# Editing a minibinder against archaeal ribosomal protein eL30

Our target was the archaeal large ribosomal subunit protein eL30: MDIDKELRRADRTGEVVLGSKKVLEAIKHGNAKLVLITPNCSDSTTLEINQTTELGKIPTHMYNGTSEDLGLAFGKPFLVSAAAIIDPGNSQILQLGGTISES

We started from this 73-residue minibinder: GPEEGFSPEELASLLYEATLAVRALKAEGKASLEGVMEIMDEYSDPPNIEAFERAMRLPSFRRRFDEILRELA

Co-folded model of the target and the binder:
Amino acid sequence: MDIDKELRRADRTGEVVLGSKKVLEAIKHGNAKLVLITPNCSDSTTLEINQTTELGKIPTHMYNGTSEDLGLAFGKPFLVSAAAIIDPGNSQILQLGGTISES
Amino acid sequence: GPEEGFSPEELASLLYEATLAVRALKAEGKASLEGVMEIMDEYSDPPNIEAFERAMRLPSFRRRFDEILRELA
């Protein structure tokens, strides 16, 4: 799977929220189906997201790129620390939740 | 004097992140310190905006940021 392509497809045909604040809100409201975290996100933010996703039983995927790369994947020319998939649309992005979270 | 507990790498990283935000805002015709802080608050990691605020208290860092605001098209 080309993850960046599927992320753009989810953004175009579905619904995605960007940034740790909106991601946490989406998890707490039960709207998030998958969460992406970047490896250069702070330990405190990563811990808060993982604790919240664990309570909500929401899969979390470590994005294979920095927050700069995640921003670029969504057409943002600045850093984006995390993202949540609300509606995958026509994308296959939710497969990350079933395949990656166990390894 | 001391760098308020920053490494050179931390300062460079914060300035780089702020520069990206300035460029995005200039493309929309509205670059400002307030705008940079809004982008970082919405999209970035919460400790990064706290660190940026602390770094802005350093005269050398503030001067570099102000130059970036003036110089980017």

The site included the target's strand residue L18, nearby K21 and K22, a patch around S42 and T45, E68, and a loop running from K76 to S81. Binder helix 1 lay against target E68, F78 and L79. Helix 2 reached L18, both lysines and the loop, and the binder's following turn met S42, T45 and S81.

Every structure here, and every gain, loss or neutral effect, was computed rather than measured. Each trial edited the best binder so far, which we call the parent sequence.

## Trial 1: S44G

Binder S44, in the turn after helix 2, made a backbone hydrogen bond to target S81. Introducing S44G was predicted to raise binding greatly, and this became the parent sequence.

Glycine kept that bond, while binder L20 gained contact with target L79 and binder P46 with target S20. Glycine allows backbone angles that other residues resist, so it probably let the turn settle closer.

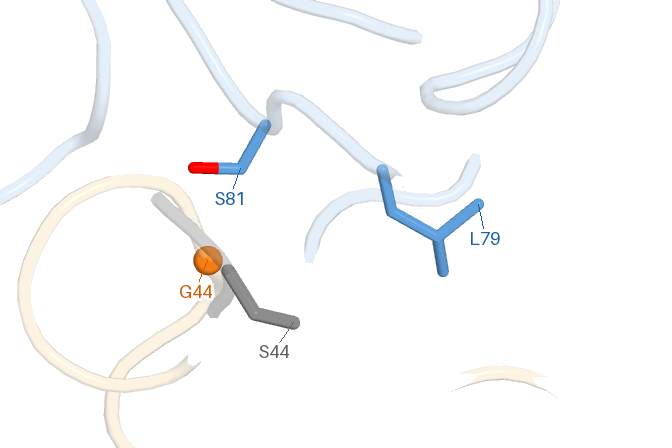
S44G is shown near target L79 and S81, with the old side chain gray, the new one orange and target residues blue. Only one of the repeated predictions is pictured each time, with dashes for its possible hydrogen bonds; only those that persist from model to model count as bonds in the text.

## Trial 2: A24V+D41N

Binder A24, in helix 1, rested against target P77 and F78, and D41, in helix 2, formed a salt bridge with target K21. With A24V+D41N, predicted binding suffered badly, so we kept the parent sequence.

No reliable bound arrangement emerged. Asparagine lacks aspartate's charge and valine is less comfortable in a helix, but we could not separate their effects.

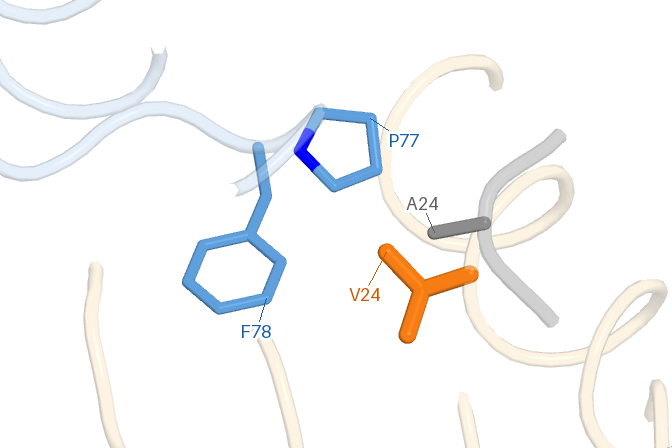
A24V is shown beside target P77 and F78.

## Trial 3: E50R+R64K

Binder E50, in helix 3, and R64, in helix 4, had no lasting contact with the target. Introduced into this binder, E50R+R64K was a neutral change for predicted binding and was not retained.

Neither new residue engaged the target, though binder L20 picked up target E68. Even a charge reversal seemed tolerable this far from the site.

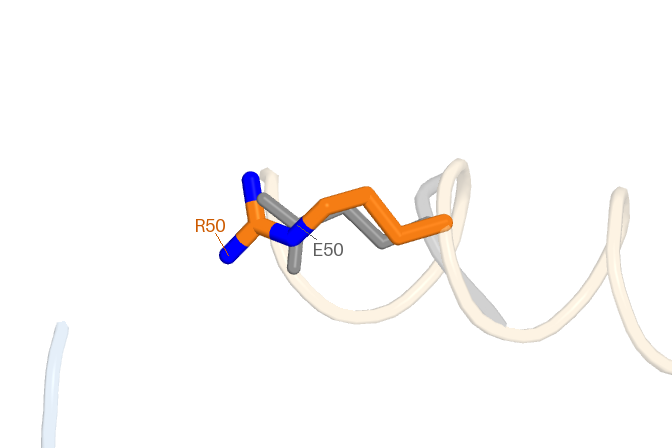
E50R is shown with no target residue close enough to draw.

## Trial 4: A21I

Next came A21I, in helix 1, where the binder's alanine only grazed target F78. The modelled hold on the target was looser, and alanine stayed.

Isoleucine did pack against F78, but binder L20 lost target L79. The branched side chain may have nudged the helix out of its preferred position.

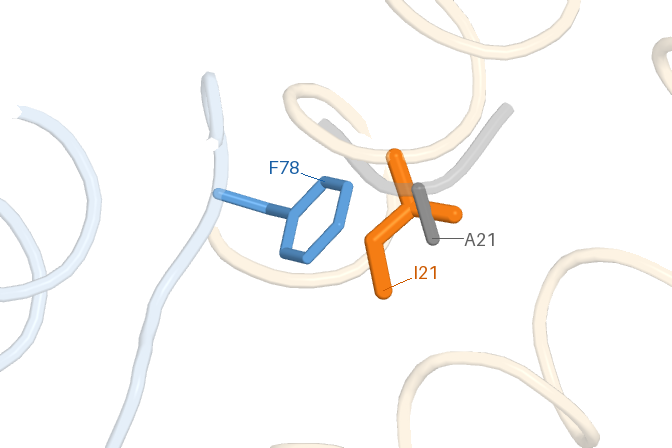
A21I is shown beside target F78.

## Trial 5: M37L

Binder M37, in helix 2, made no persistent target contact. Introducing M37L was predicted to leave binding about the same, and the parent sequence stood.

Leucine also stayed clear of the target. Binder L20 gained target E68 and binder G44 gained a backbone hydrogen bond with target S20, while binder E42 stopped packing on target K22. These shifts may have offset each other.

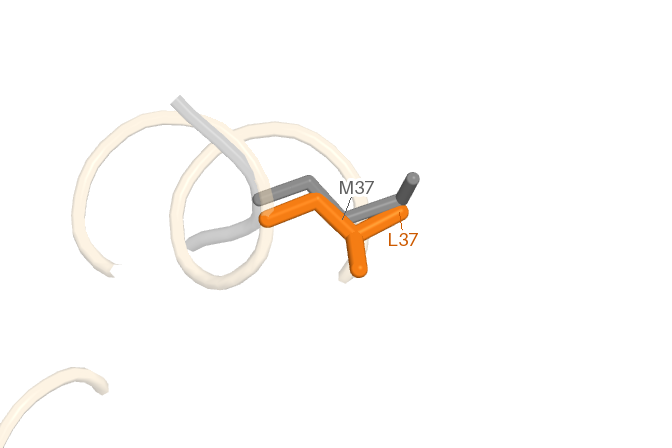
M37L is shown with no target residue near enough to include.

## Trial 6: L20V+D45Q

Binder L20, in helix 1, packed against target F78 and L79. Binder D45, in the turn, hydrogen-bonded to target T45 and to the side chain and backbone of S42. With L20V+D45Q, computed binding fell sharply, and we discarded the pair.

The complex could not be modelled with confidence. Valine has less reach than leucine, and glutamine is longer than aspartate and uncharged; either could have been responsible.

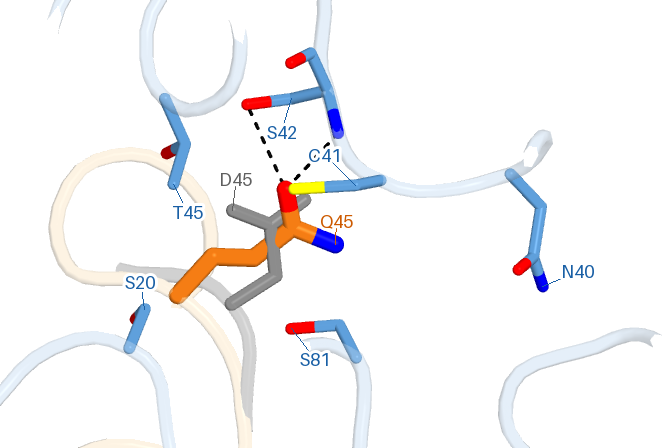
D45Q is shown near target S42, T45 and S81.

## Trial 7: A24Y+P47A

Binder A24 lay against target P77 and F78, and P47, in helix 3, against target S42. Together, A24Y+P47A was an improvement for predicted binding and gave a new parent sequence.

Tyrosine packed on P77 and F78, while alanine only brushed target S42, S44 and T45. Binder L20 exchanged target L79 for E68, and binder D45 shifted its packing from S42 to T45. An aromatic ring plausibly suited the proline and phenylalanine, but neither edit was tested alone.

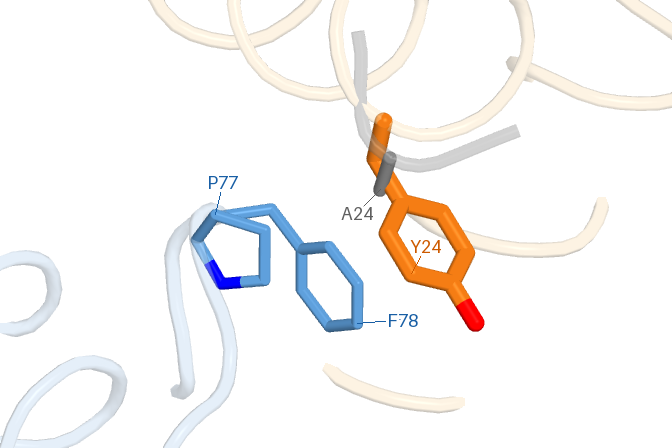
A24Y is shown against target P77 and F78.

## Trial 8: E42Y

We then tried E42Y, in helix 2, where the binder's glutamate packed against target K22 and formed a salt bridge with it. The predicted hold became much looser, so glutamate stayed.

Tyrosine still touched K22, without the salt bridge. Binder D41 stopped packing on target K21, and binder P46 gained target T45. A bulky, neutral ring probably fitted poorly beside these lysines.

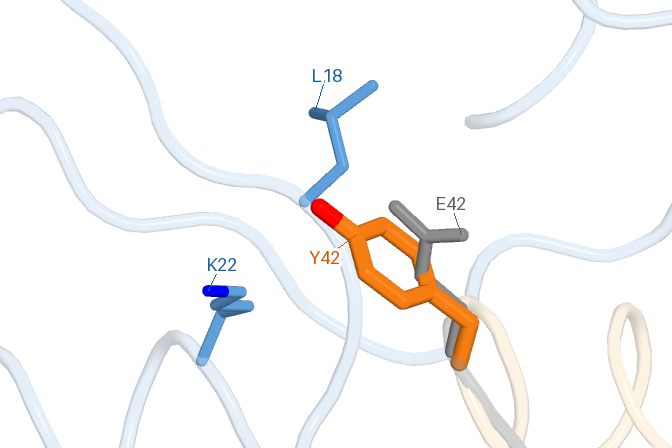
E42Y is shown near target L18 and K22.

## Trial 9: E42D

This edit shortened the same binder glutamate, the partner of target K22. Introducing E42D was predicted to leave binding intact, and the parent sequence was unchanged.

Aspartate lost K22 and only skimmed target L18 and G19, while binder D41 again stopped packing on K21. The K22 salt bridge therefore looked dispensable, and tyrosine's cost more likely reflected its bulk or lack of charge.

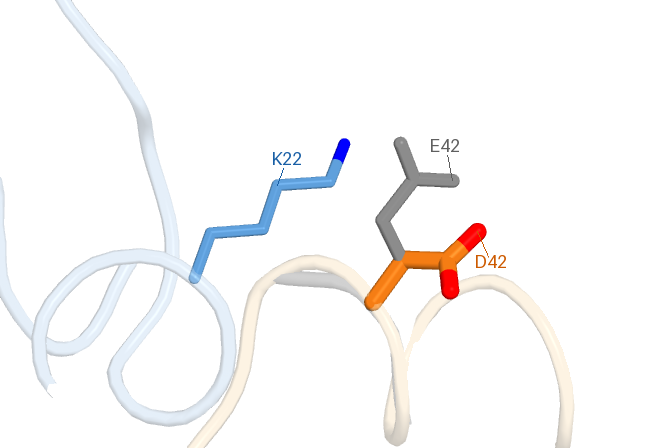
E42D is shown near target K22.

## Trial 10: D41W+Y43L

In helix 2, binder D41 paired with target K21. Binder Y43 packed against target L18, F78 and V80, and its backbone hydrogen-bonded to S81. With D41W+Y43L, modelled binding suffered severely, and the pair was dropped.

No trustworthy placement of the binder was found. The edits removed both a charge pair and a well-surrounded ring, so the blame could not be assigned.

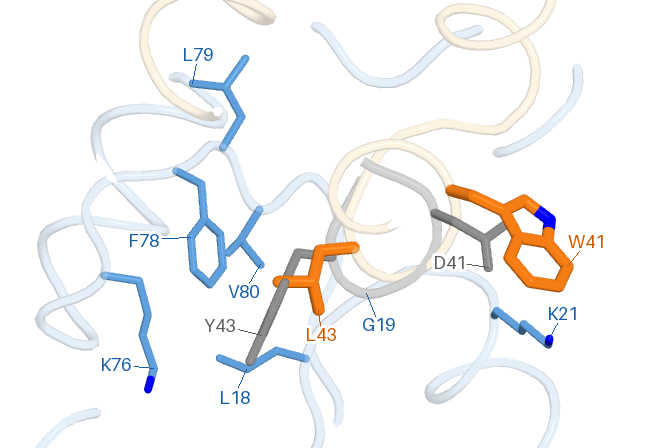
Y43L and D41W are shown near target L18, K21, F78 and V80.

## Trial 11: E17D+I39V

Binder E17, in helix 1, touched target L79, and I39, in helix 2, touched target F78. Introduced together, E17D+I39V was a large setback for predicted binding and was not kept.

Both new residues retained their partners, so the contacts did not explain the loss. Each was one carbon smaller, which may have loosened packing at either position.

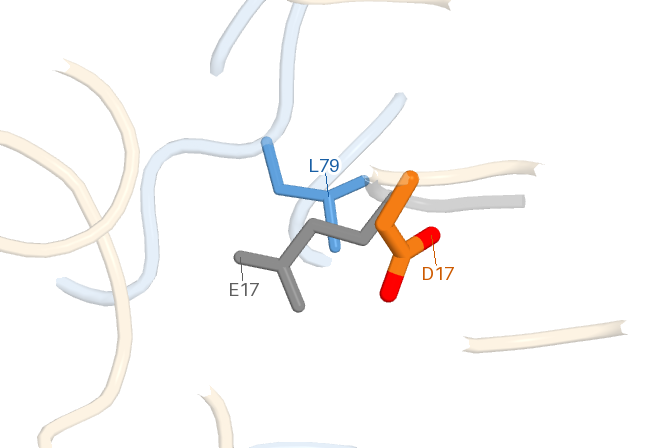
E17D is shown beside target L79.

## Trial 12: L20Y

The next edit was L20Y, where the binder's leucine sat against target E68 and F78. The computed hold was far looser, and leucine remained.

Tyrosine kept both partners, reached L79 and hydrogen-bonded to E68. However, binder Y16 shifted its packing from E68 to L79, and binder P46 gained target T45. Despite its added contacts, the larger ring probably crowded helix 1 against the target.

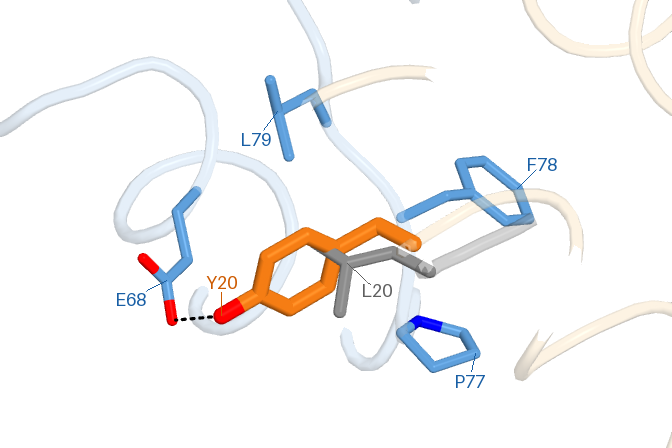
L20Y is shown among target E68, P77, F78 and L79.

## Trial 13: I49F

Binder I49, in helix 3, had no sustained contact with the target. Introducing I49F was predicted to raise binding, and this became the parent sequence.

Phenylalanine did not engage the target either, but binder P46 gained contact with target T45. That contact had also appeared in poorer designs, so it hardly explained the gain. The ring may have improved the binder's internal packing.

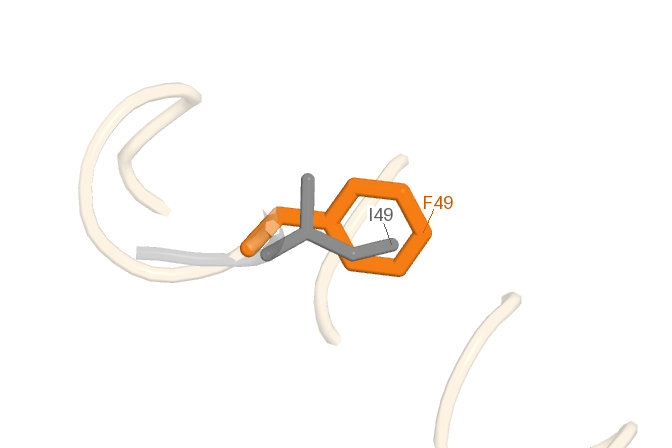
I49F is shown with no target residue within drawing range.

## Trial 14: E42W

Binder E42 still packed against target K22 and paired with its charge. With E42W, predicted binding suffered, and we kept the parent sequence.

Tryptophan touched K22 but could not form a salt bridge. As with tyrosine, a large neutral ring seemed less suitable here than a smaller acid.

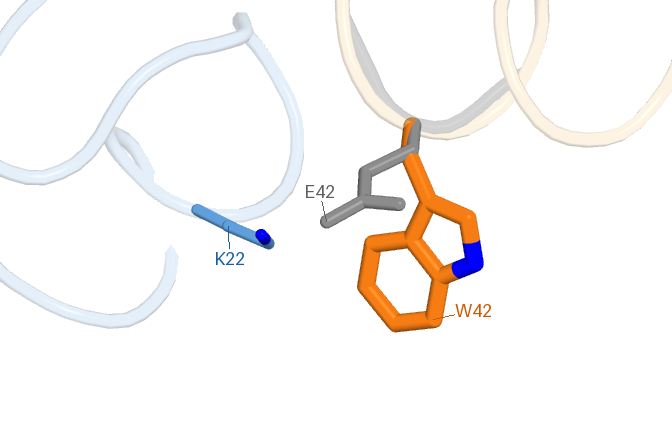
E42W is shown beside target K22.

## Trial 15: Y43H

Binder Y43 nestled against target L18, F78 and V80, with backbone hydrogen bonds to S81. Introduced into this binder, Y43H was a setback for modelled binding and was set aside.

Histidine preserved the backbone bonds and F78 but lost L18 and V80. Binder L20 moved from target F78 to L79, and binder E42 stopped packing on K22. The smaller, more polar ring probably underfilled this hydrophobic patch.

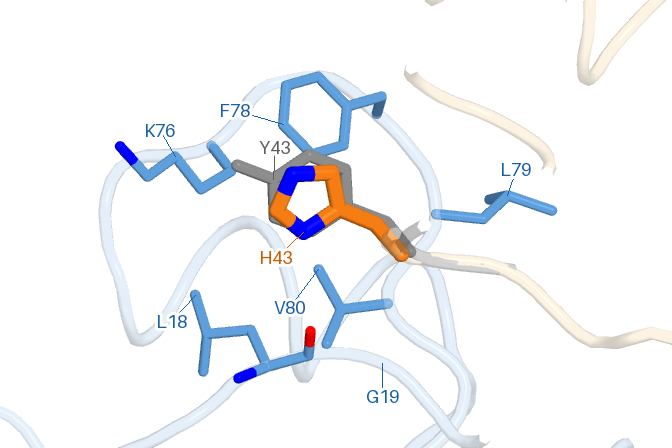
Y43H is shown among target L18, F78 and V80.

## Trial 16: L20I+E42P

We next tried L20I+E42P, replacing the binder's leucine against target E68 and F78 and its glutamate against K22. The predicted hold was much looser, and neither edit was kept.

The model gave no dependable complex. Proline could have distorted helix 2 just before Y43, though isoleucine's different branching might also have mattered.

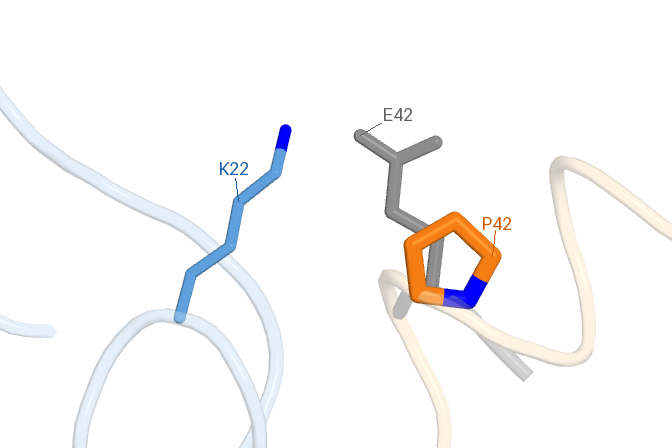
E42P is shown near target K22.

## Trial 17: E42D

We revisited E42D, now with F49 in the binder and its E42 still paired with target K22. The edit was again predicted to leave binding essentially unchanged, and glutamate stayed.

Aspartate once more gave up K22 and barely reached target L18 and G19. This supported the inference that the salt bridge itself was optional.

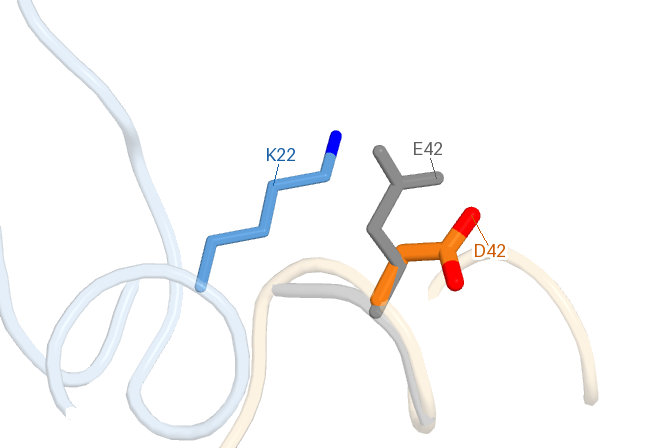
The repeated E42D edit is shown near target K22.

## Trial 18: D45N

Binder D45 hydrogen-bonded to target S42 and T45 and also packed on T45. With D45N, computed binding dropped steeply, so the parent sequence stood.

Asparagine touched target C41 and T45 but made none of those hydrogen bonds, and binder L20 lost target E68. Because the two side chains are nearly the same size, the charged carboxylate was probably what suited this cluster of hydrogen-bond donors.

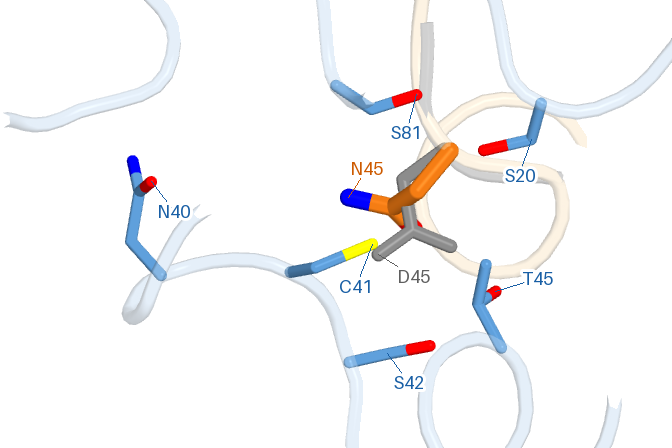
D45N is shown near target C41, S42 and T45.

## Trial 19: L20S

Binder L20 lay against target E68 and F78. Introduced into this binder, L20S was a setback for predicted binding and was not adopted.

Serine kept F78 but no longer reached E68. With serine apparently too small and tyrosine too large, leucine seemed well matched to the space.

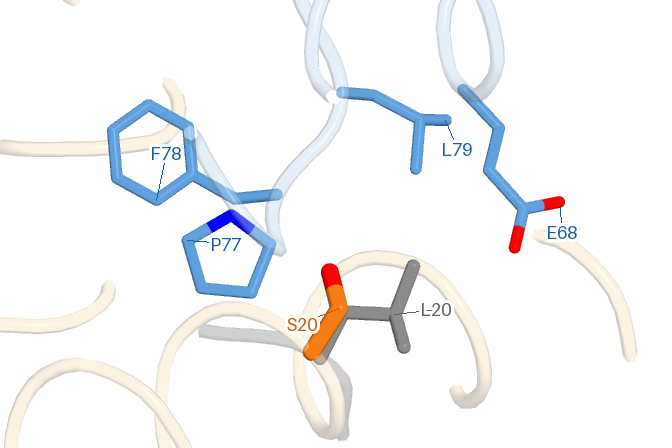
L20S is shown near target E68, F78 and L79.

## What the target wants

The best design carried S44G+A24Y+P47A+I49F. Its interface was modelled with confidence, and it was predicted to bind far better than the start.

Its sequence was: GPEEGFSPEELASLLYEATLAVRYLKAEGKASLEGVMEIMDEYGDPANFEAFERAMRLPSFRRRFDEILRELA

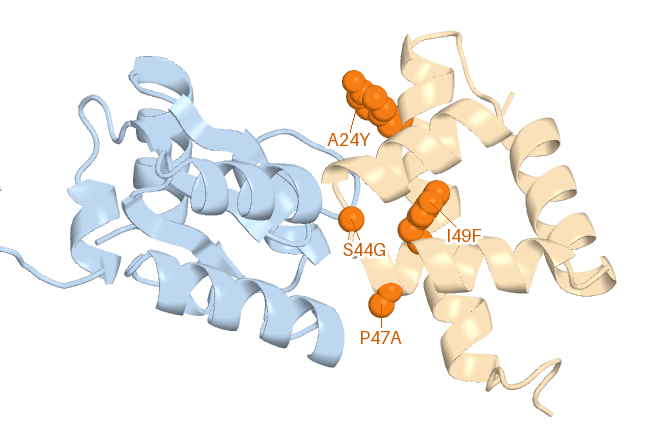
The whole final complex is shown with the target pale blue, the binder pale orange and side chains that differ from the start as orange spheres.

The predictions favored close hydrophobic packing around target F78, supplied by binder L20, Y24, I39 and Y43. Position 20 preferred a medium-sized leucine, and position 43 a ring large enough to reach target L18 and V80. Tyrosine at 24 arrived with alanine at 47, so their credit was shared. Binder Y16 and E17 completed this face at target E68 and L79.

In the binder's turn, the predictions favored glycine at 44, with the backbone of 43 and 44 bonded to target S81, and aspartate at 45 to engage target S42 and T45. Facing the target's lysines, binder D41 paired with K21, though it was never edited alone, and position 42 accepted either acid. Behind the interface, phenylalanine was preferred at 49.

The changes to avoid, by these predictions, were large aromatics at binder position 42, tyrosine or serine at 20, isoleucine at 21, histidine at 43, shortening 17 and 39 together, and removing the charge at 45.